Side-chain changes in a minibinder against a thioesterase superfamily protein

Target, a thioesterase superfamily protein: MEMELITTYICKDFDIGIHNNMFGGKLMSLIDDAAGSFASQICDSPNMVTIKVDELVFKKAVKSGSILKVYGKVLRFGNSSIEMYMEIRKHNVYTGNQDLVTHTNMTFVRIDEEGKSLPIAEYIKKRHAVRIEKYGKALLLPTEEGFSAE

Starting binder: LGFAGFLGFKTAVDEAKRYFNENDIELLDEVYFRVEPPRVRTDGDIVTATVDVTISVRDGDTTTTYRIRVVVIVNERTGEVIITVSSSVSIS

Computed backbone of the complex, before any changes:
């Protein structure tokens, strides 16, 4: 399943702790910033806020000097929302192999300056519909159950 | 989902990032992160949103669980906002 590369990051000495592993907070910031910028660029709006982050599991150590690539895929649009599948991969520059560090689904909502939701314009949704079909129908729409905490 | 709910969720994510950093939570054996959907109650002009975050860090057979609760109280008549953050840690 093809993903869009959003950003890259090189893990640095100040990003790791005493066990020589990257801090989870640094990784969380990387994916949240990448997702937010991606949502804003697609929706032509600087006022996109995170309203849902699926459970994140980090099972791959990230060491100083590791090259991280953040990938995203548009899953669907709601009236005022965009849902995306996100991955962080660790890239080996010598082999080209990538290991999955983490993945999640994230949802952003367009808001006005008072914090009220605003619809995403239909022409924007139509313009980016190819992103959804290009990455296949295998990505099913999440149910609204994610918003009801059920 | 109203303004209090959005603010609560954003604050909960920001506090989780801070909690990761302040507790030096590294990517050990397994790290889980979950933000619960906001729970919103309205009483007259007062809107209260509660958002709970769970961070679980496994190191061998030991799991440390950090729980963060963000409560946002908005007075819709005056526009005043109060944000309360509390946390707890358990080991299993």
């Amino acid at each position: 399943m093809e993903m869009e590369l959003i950003t890259t990051y090189i893990c640095k000495d100040f990003d790791i702790g005493i066990h020589n592993n990257m801090f989870g907070g640094k990784l969380m910031s990387l994916i949240d910033d990448a997702a937010g910028s991606f949502a804003s660029q697609i929706c032509d709006s600087p006022n996109m806020v995170t309203i849902k982050v699926d459970e994140l599991v980090f099972k791959k150590a990230v060491k100083s000097g590791s090259i991280l690539k953040v990938y995203g895929k548009v899953l669907r649009f709601g009236n005022s929302s965009i849902e995306m599948y996100m991955e962080i991969r660790k890239h080996n520059v010598y082999t080209g192999n990538q290991d999955l560090v983490t993945h999640t689904n994230m949802t952003f909502v367009r808001i006005d300056e008072e914090g009220k939701s605003l619809p995403i314009a239909e022409y924007i949704k139509k313009r980016h519909a190819v992103r959804i079909e290009k990455y296949g129908k295998a990505l099913l729409l999440p149910t609204e159950e994610g918003f009801s905490a059920e | 989902l109203g303004f209090a709910g959005f603010l609560g969720f954003k604050t909960a994510v920001d506090e989780a990032k801070r909690y990761f950093n302040e507790n030096d939570i590294e990517l050990l054996d397994e790290v889980y992160f979950r933000v619960e959907p906001p729970r919103v109650r309205t009483d007259g002009d007062i809107v209260t949103a509660t958002v709970d975050v769970t961070i679980s860090v496994r190191d061998g057979d030991t799991t440390t669980t950090y729980r963060i609760r963000v409560v946002v109280i908005v007075n819709e008549r005056t526009g005043e906002v109060i944000i309360t953050v509390s946390s707890s840690v358990s080991i299993s």

All structures and binding effects described here were computed, and none was measured.

1. The first change was F20Y, in the binder's first helix, where Phe20 rested against the target's helical Gly24 and Gly25. Computed binding went down, and the starting binder remained the parent sequence. The model could not place the variant reliably. Glycines leave backbone exposed for close packing, so there may have been little room for an added polar hydroxyl.

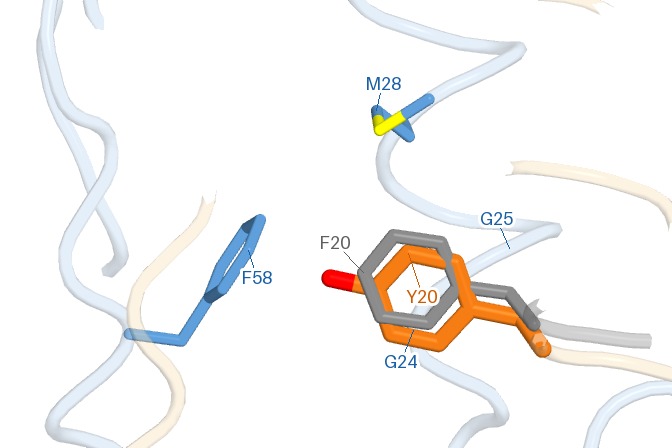
F20Y near target Gly24, Gly25, Met28 and Phe58, with the old side chain gray, the new one orange and target residues blue. Only one of the repeated predictions is pictured each time, with dashes for its possible hydrogen bonds; only those that persist from model to model count as bonds in the text.

2. V31F altered the binder's first strand, where Val31 touched target Phe58 and shared a backbone hydrogen bond with it. Predicted binding stayed about level, and the change was not kept. Phe31 preserved both interactions, while binder Glu30 lost contact with target Val57. The ring reached no new partner, which may be why it added nothing.

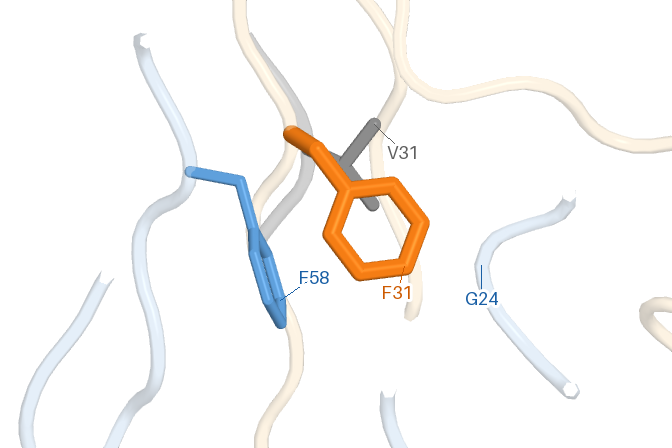
V31F beside target Gly24 and Phe58.

3. F20R put arginine in place of the binder ring covering target Gly24 and Gly25. The predicted loss was large, and Phe20 stayed. No dependable structure emerged, but burying a charge against a surface that offers no countercharge was probably costly.

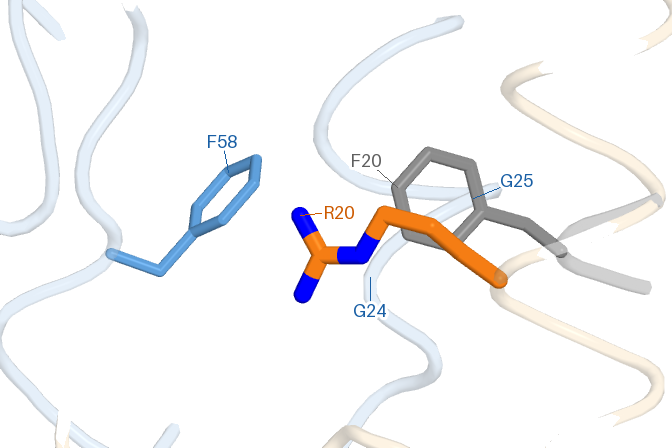
F20R with target Gly24, Gly25 and Phe58.

4. In a binder loop, P37F replaced a proline that only grazed target Phe147. The change was expected to hurt and was dropped. The variant's placement was uncertain, so contacts did not explain the result. Proline restricts the backbone and may have helped shape the loop.

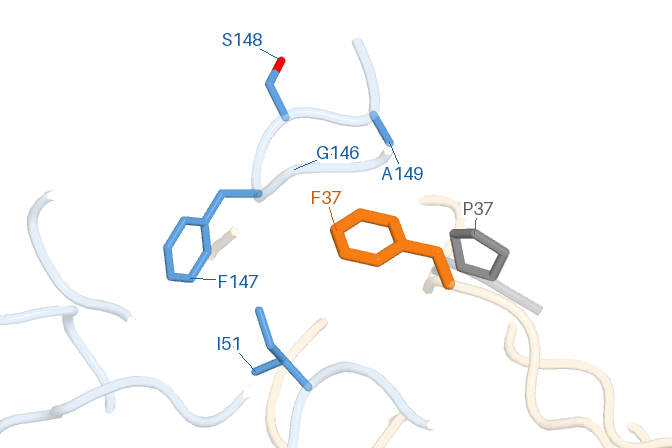
P37F near target Ile51 and Gly146 through Ala149.

5. F9I changed a residue of the binder's first helix that lay across the target strand from Thr50 to Val53. By the model, this variant was less likely to bind, and Phe9 was retained. The bound arrangement was unresolved. Isoleucine probably could not cover the same stretch as a broad ring, and its branching near the backbone is not ideal in a helix.

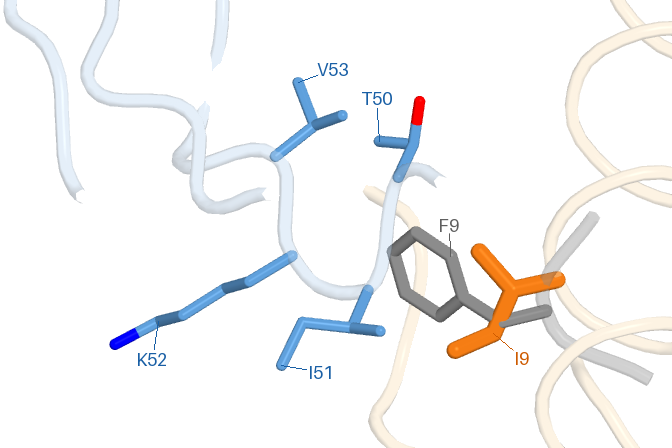
F9I against target Thr50, Ile51, Lys52 and Val53.

6. L28T shortened a binder loop residue that leaned on target His19. It was predicted to diminish binding and was set aside. The model gave no trustworthy complex, though the smaller, more polar threonine plausibly covered less of the histidine ring.

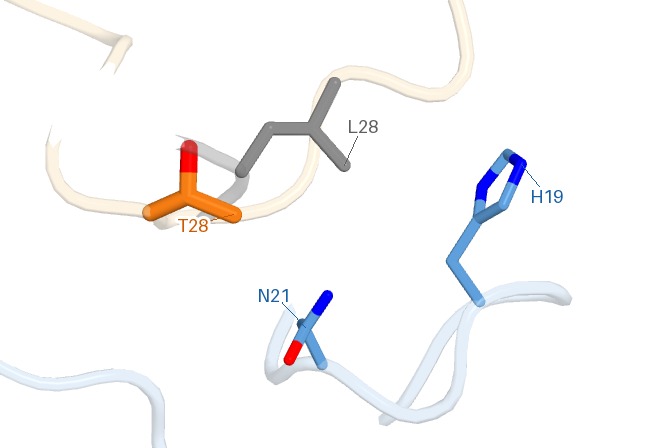
L28T beside target His19 and Asn21.

7. V31M returned to the binder valine that touched target Phe58 and paired with its backbone. Computed binding went up, and this variant became the parent sequence. Met31 kept those interactions and also reached target Gly24. Binder Leu27 gained a backbone hydrogen bond to target Asn21 but stopped packing against target Met22 and Gly24. A nonpolar chain longer than valine and more pliable than phenylalanine may have fitted this space better.

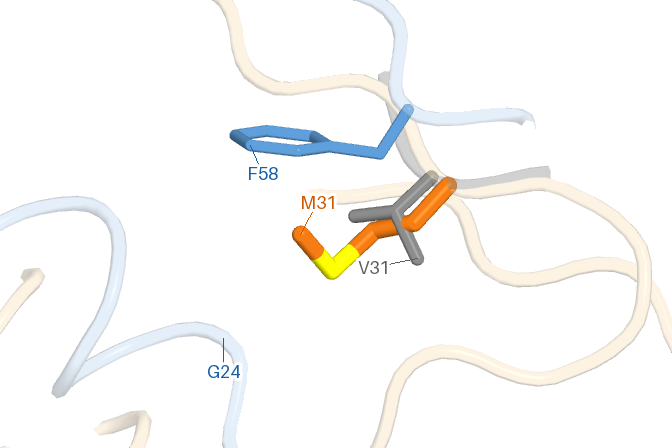
V31M with target Gly24 and Phe58.

8. M31R exchanged that methionine, which contacted target Gly24 and Phe58, for arginine. Computed binding fell steeply, so Met31 stayed. No reliable binding geometry was found. Both side chains are long and flexible, which pointed to charge in a nonpolar site as the likely problem.

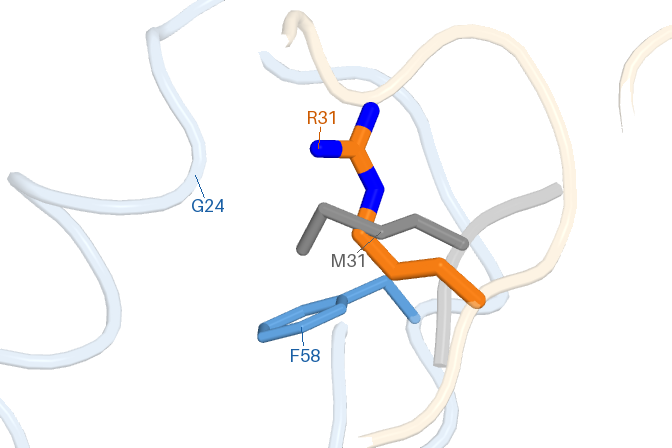
M31R near target Gly24 and Phe58.

9. F20Y was tried on the current parent sequence, in which Phe20 touched target Met28 as well as Gly24 and Gly25. The result was again a predicted loss, and the change was discarded. The complex was again uncertain, and Met31 had apparently done nothing to accommodate the hydroxyl.

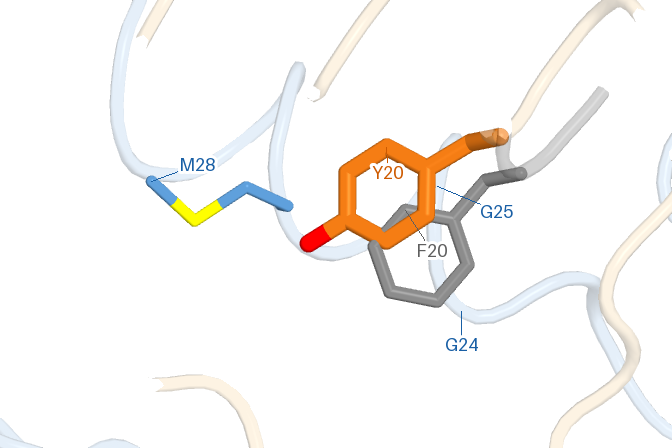
F20Y beside target Gly24, Gly25 and Met28.

10. D29Q removed a charge from the binder's first strand, where Asp29 made only glancing contact with target Phe58 and Lys59. It was predicted to diminish binding and was not adopted. Gln29 was equally peripheral, but binder Leu27 lost its backbone hydrogen bond to target Asn21. Aspartate may have supported the neighboring loop's shape or been attracted to the target lysine.

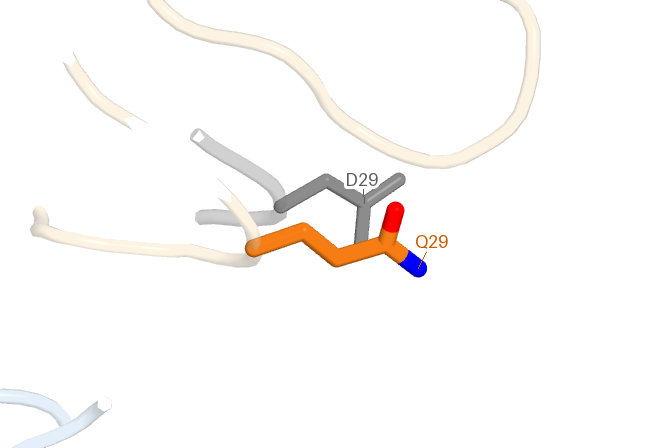
D29Q, with no target residue close enough to be drawn.

11. M31L placed a branched side chain where the binder's methionine met target Gly24 and Phe58. Predicted binding was essentially unchanged, and the parent sequence kept Met31. Leu31 held the packing and backbone bond with target Phe58 but did not reach Gly24, and binder Tyr32 lost contact with target Val57. This suggested that the Gly24 contact mattered less here than having a fairly long aliphatic side chain against Phe58.

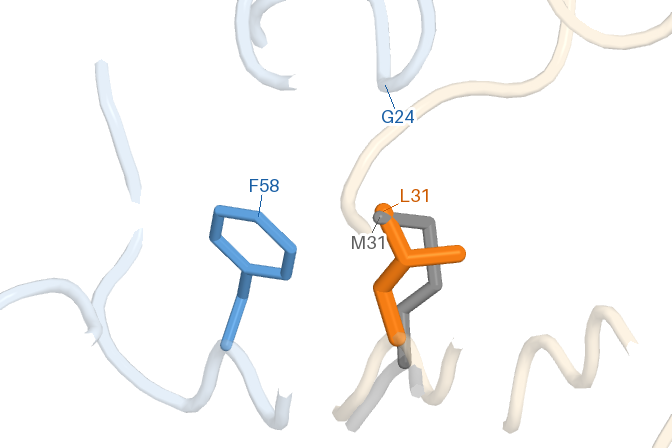
M31L alongside target Gly24 and Phe58.

12. L27A trimmed the binder's loop residue Leu27, which nestled against the target's own Leu27 and Phe58 and made a backbone hydrogen bond to target Asn21. Computed binding went down, and leucine was retained. Ala27 still touched target Phe58 but lost target Leu27, and its backbone bonded to target Met22 in place of Asn21. Binder Phe6 gained contacts with target Val109 and Ser117, which apparently did not offset the missing nonpolar bulk.

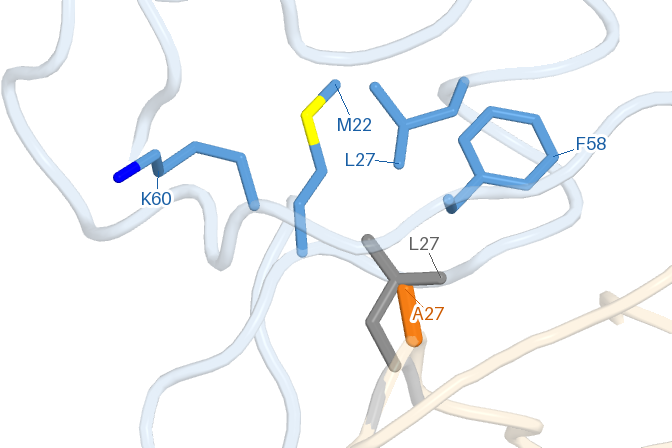
L27A among target Met22, Leu27, Phe58 and Lys60.

13. F33I changed a residue of the binder's first strand that contacted target Met28 and Leu56 and paired with the backbone of Leu56. It was predicted to boost binding and joined V31M in the parent sequence. Ile33 kept these interactions and added target Phe58. Binder Ala16 also met target Met28, while binder Glu30 lost target Val57. Isoleucine favors strands, and its compact shape may have let the binder settle closer around Met28.

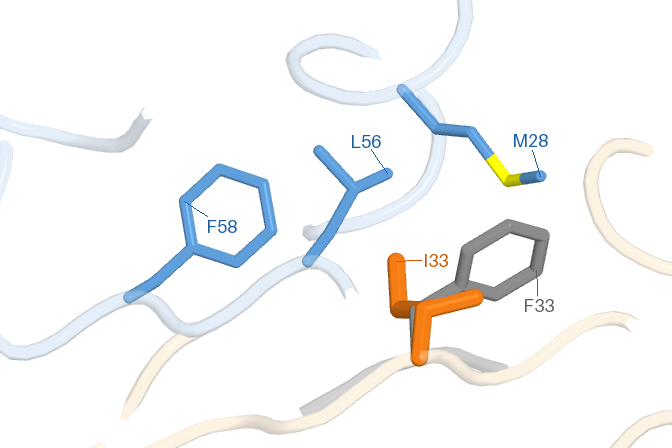
F33I with target Met28, Leu56 and Phe58.

14. E26Y replaced a binder loop glutamate tucked among target Gly17, His19, Asn21 and Phe23. Glu26 hydrogen-bonded to target His19 and to the target backbone at Ile18, His19 and Asn21. The variant was far less likely to bind, by the model, and was rejected. Tyr26 kept a hydrogen bond to His19 and packing with His19 and Phe23, but the bonds to the backbone disappeared. Among other shifts, binder Lys17 and Phe20 lost contact with target Met28. A bulky phenol probably could not substitute for a carboxylate accepting hydrogen bonds from several directions.

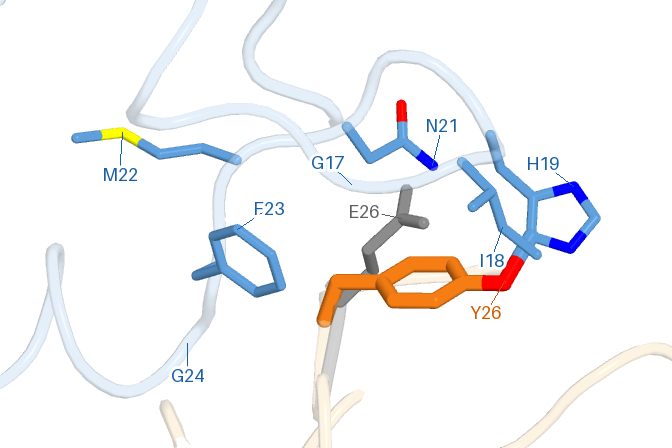
E26Y beside target Gly17 through Gly24.

15. I33A cut back the binder isoleucine lying against target Met28, Leu56 and Phe58. This was expected to hurt badly, and Ile33 remained. The model settled on no convincing complex. Alanine probably left the hydrophobic patch unfilled, and it is also a poorer strand former.

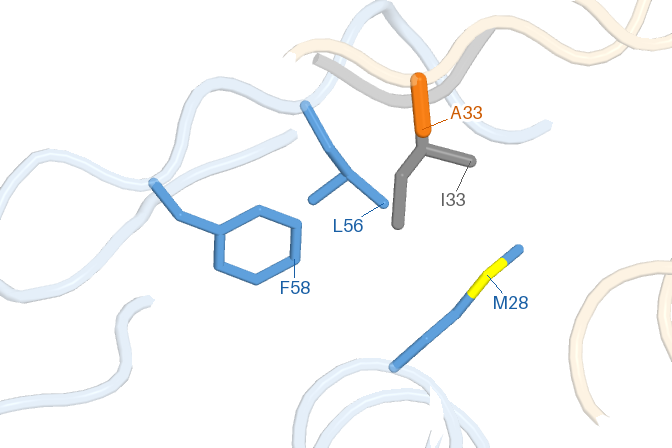
I33A near target Met28, Leu56 and Phe58.

16. F20M substituted methionine for the binder ring over target Gly24, Gly25 and Met28. The predicted gain was large, and the change entered the parent sequence. Met20 touched the same residues. Binder Asn21 gained contact with target Gly25 and binder Tyr32 with target Glu55, while binder Lys17 lost packing against target Asp32 but kept their salt bridge. A flexible, nonpolar chain may have followed the glycine surface more closely than a rigid ring.

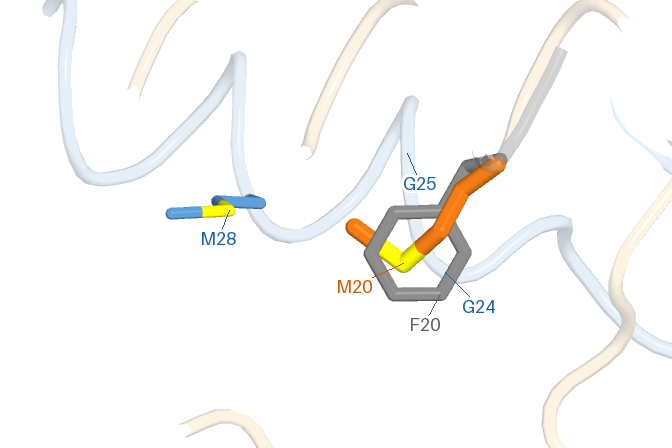
F20M against target Gly24, Gly25 and Met28.

17. L27F enlarged the binder leucine that touched target Leu27 and Phe58 and bonded through its backbone to target Asn21 and Met22. Computed binding dropped sharply, and the change was not kept. Phe27 retained Asn21 and Phe58 and reached target Lys59, Lys60 and Ala61, but lost target Leu27 and the Met22 bond. The ring seemed too large for leucine's niche and probably turned away, disturbing the loop.

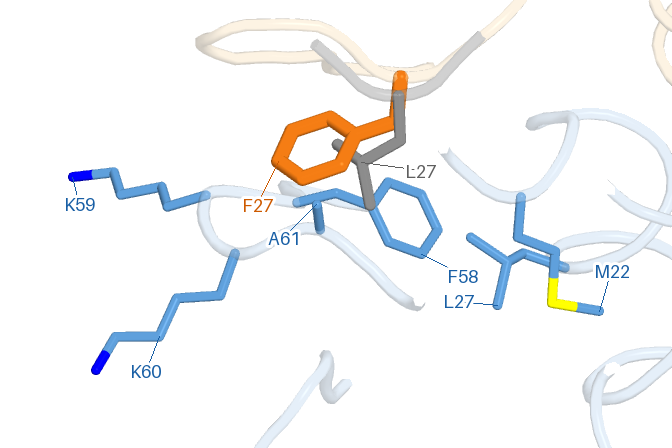
L27F with target Met22, Leu27 and Phe58 through Ala61.

The best design overall carried F20M/V31M/F33I and was predicted to be far more likely to bind than the starting binder.

Final binder: LGFAGFLGFKTAVDEAKRYMNENDIELLDEMYIRVEPPRVRTDGDIVTATVDVTISVRDGDTTTTYRIRVVVIVNERTGEVIITVSSSVSIS

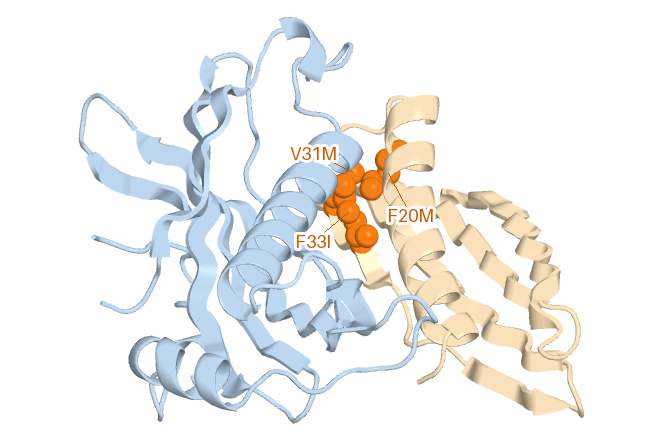
The final complex, with the target pale blue, the binder pale orange and the side chains of F20M/V31M/F33I as orange spheres.

The predictions favored medium-sized, nonpolar, nonaromatic side chains against the target surface formed by Gly24, Gly25, Leu27, Met28, Leu56 and Phe58. On the binder, that meant methionine at 20, leucine at 27, methionine or leucine at 31 and isoleucine at 33, with the backbones of 31 and 33 pairing with the target strand. They also favored keeping binder Glu26 to hydrogen-bond with the target loop around His19, binder Leu28 against that histidine, and binder Phe9 across target Thr50 to Val53.

The model disfavored arginine at binder positions 20 and 31, tyrosine at 20 and 26, alanine at 27 and 33, and phenylalanine at 27. It also preferred binder Asp29 and Pro37 to the replacements tried, although both had little contact with the target.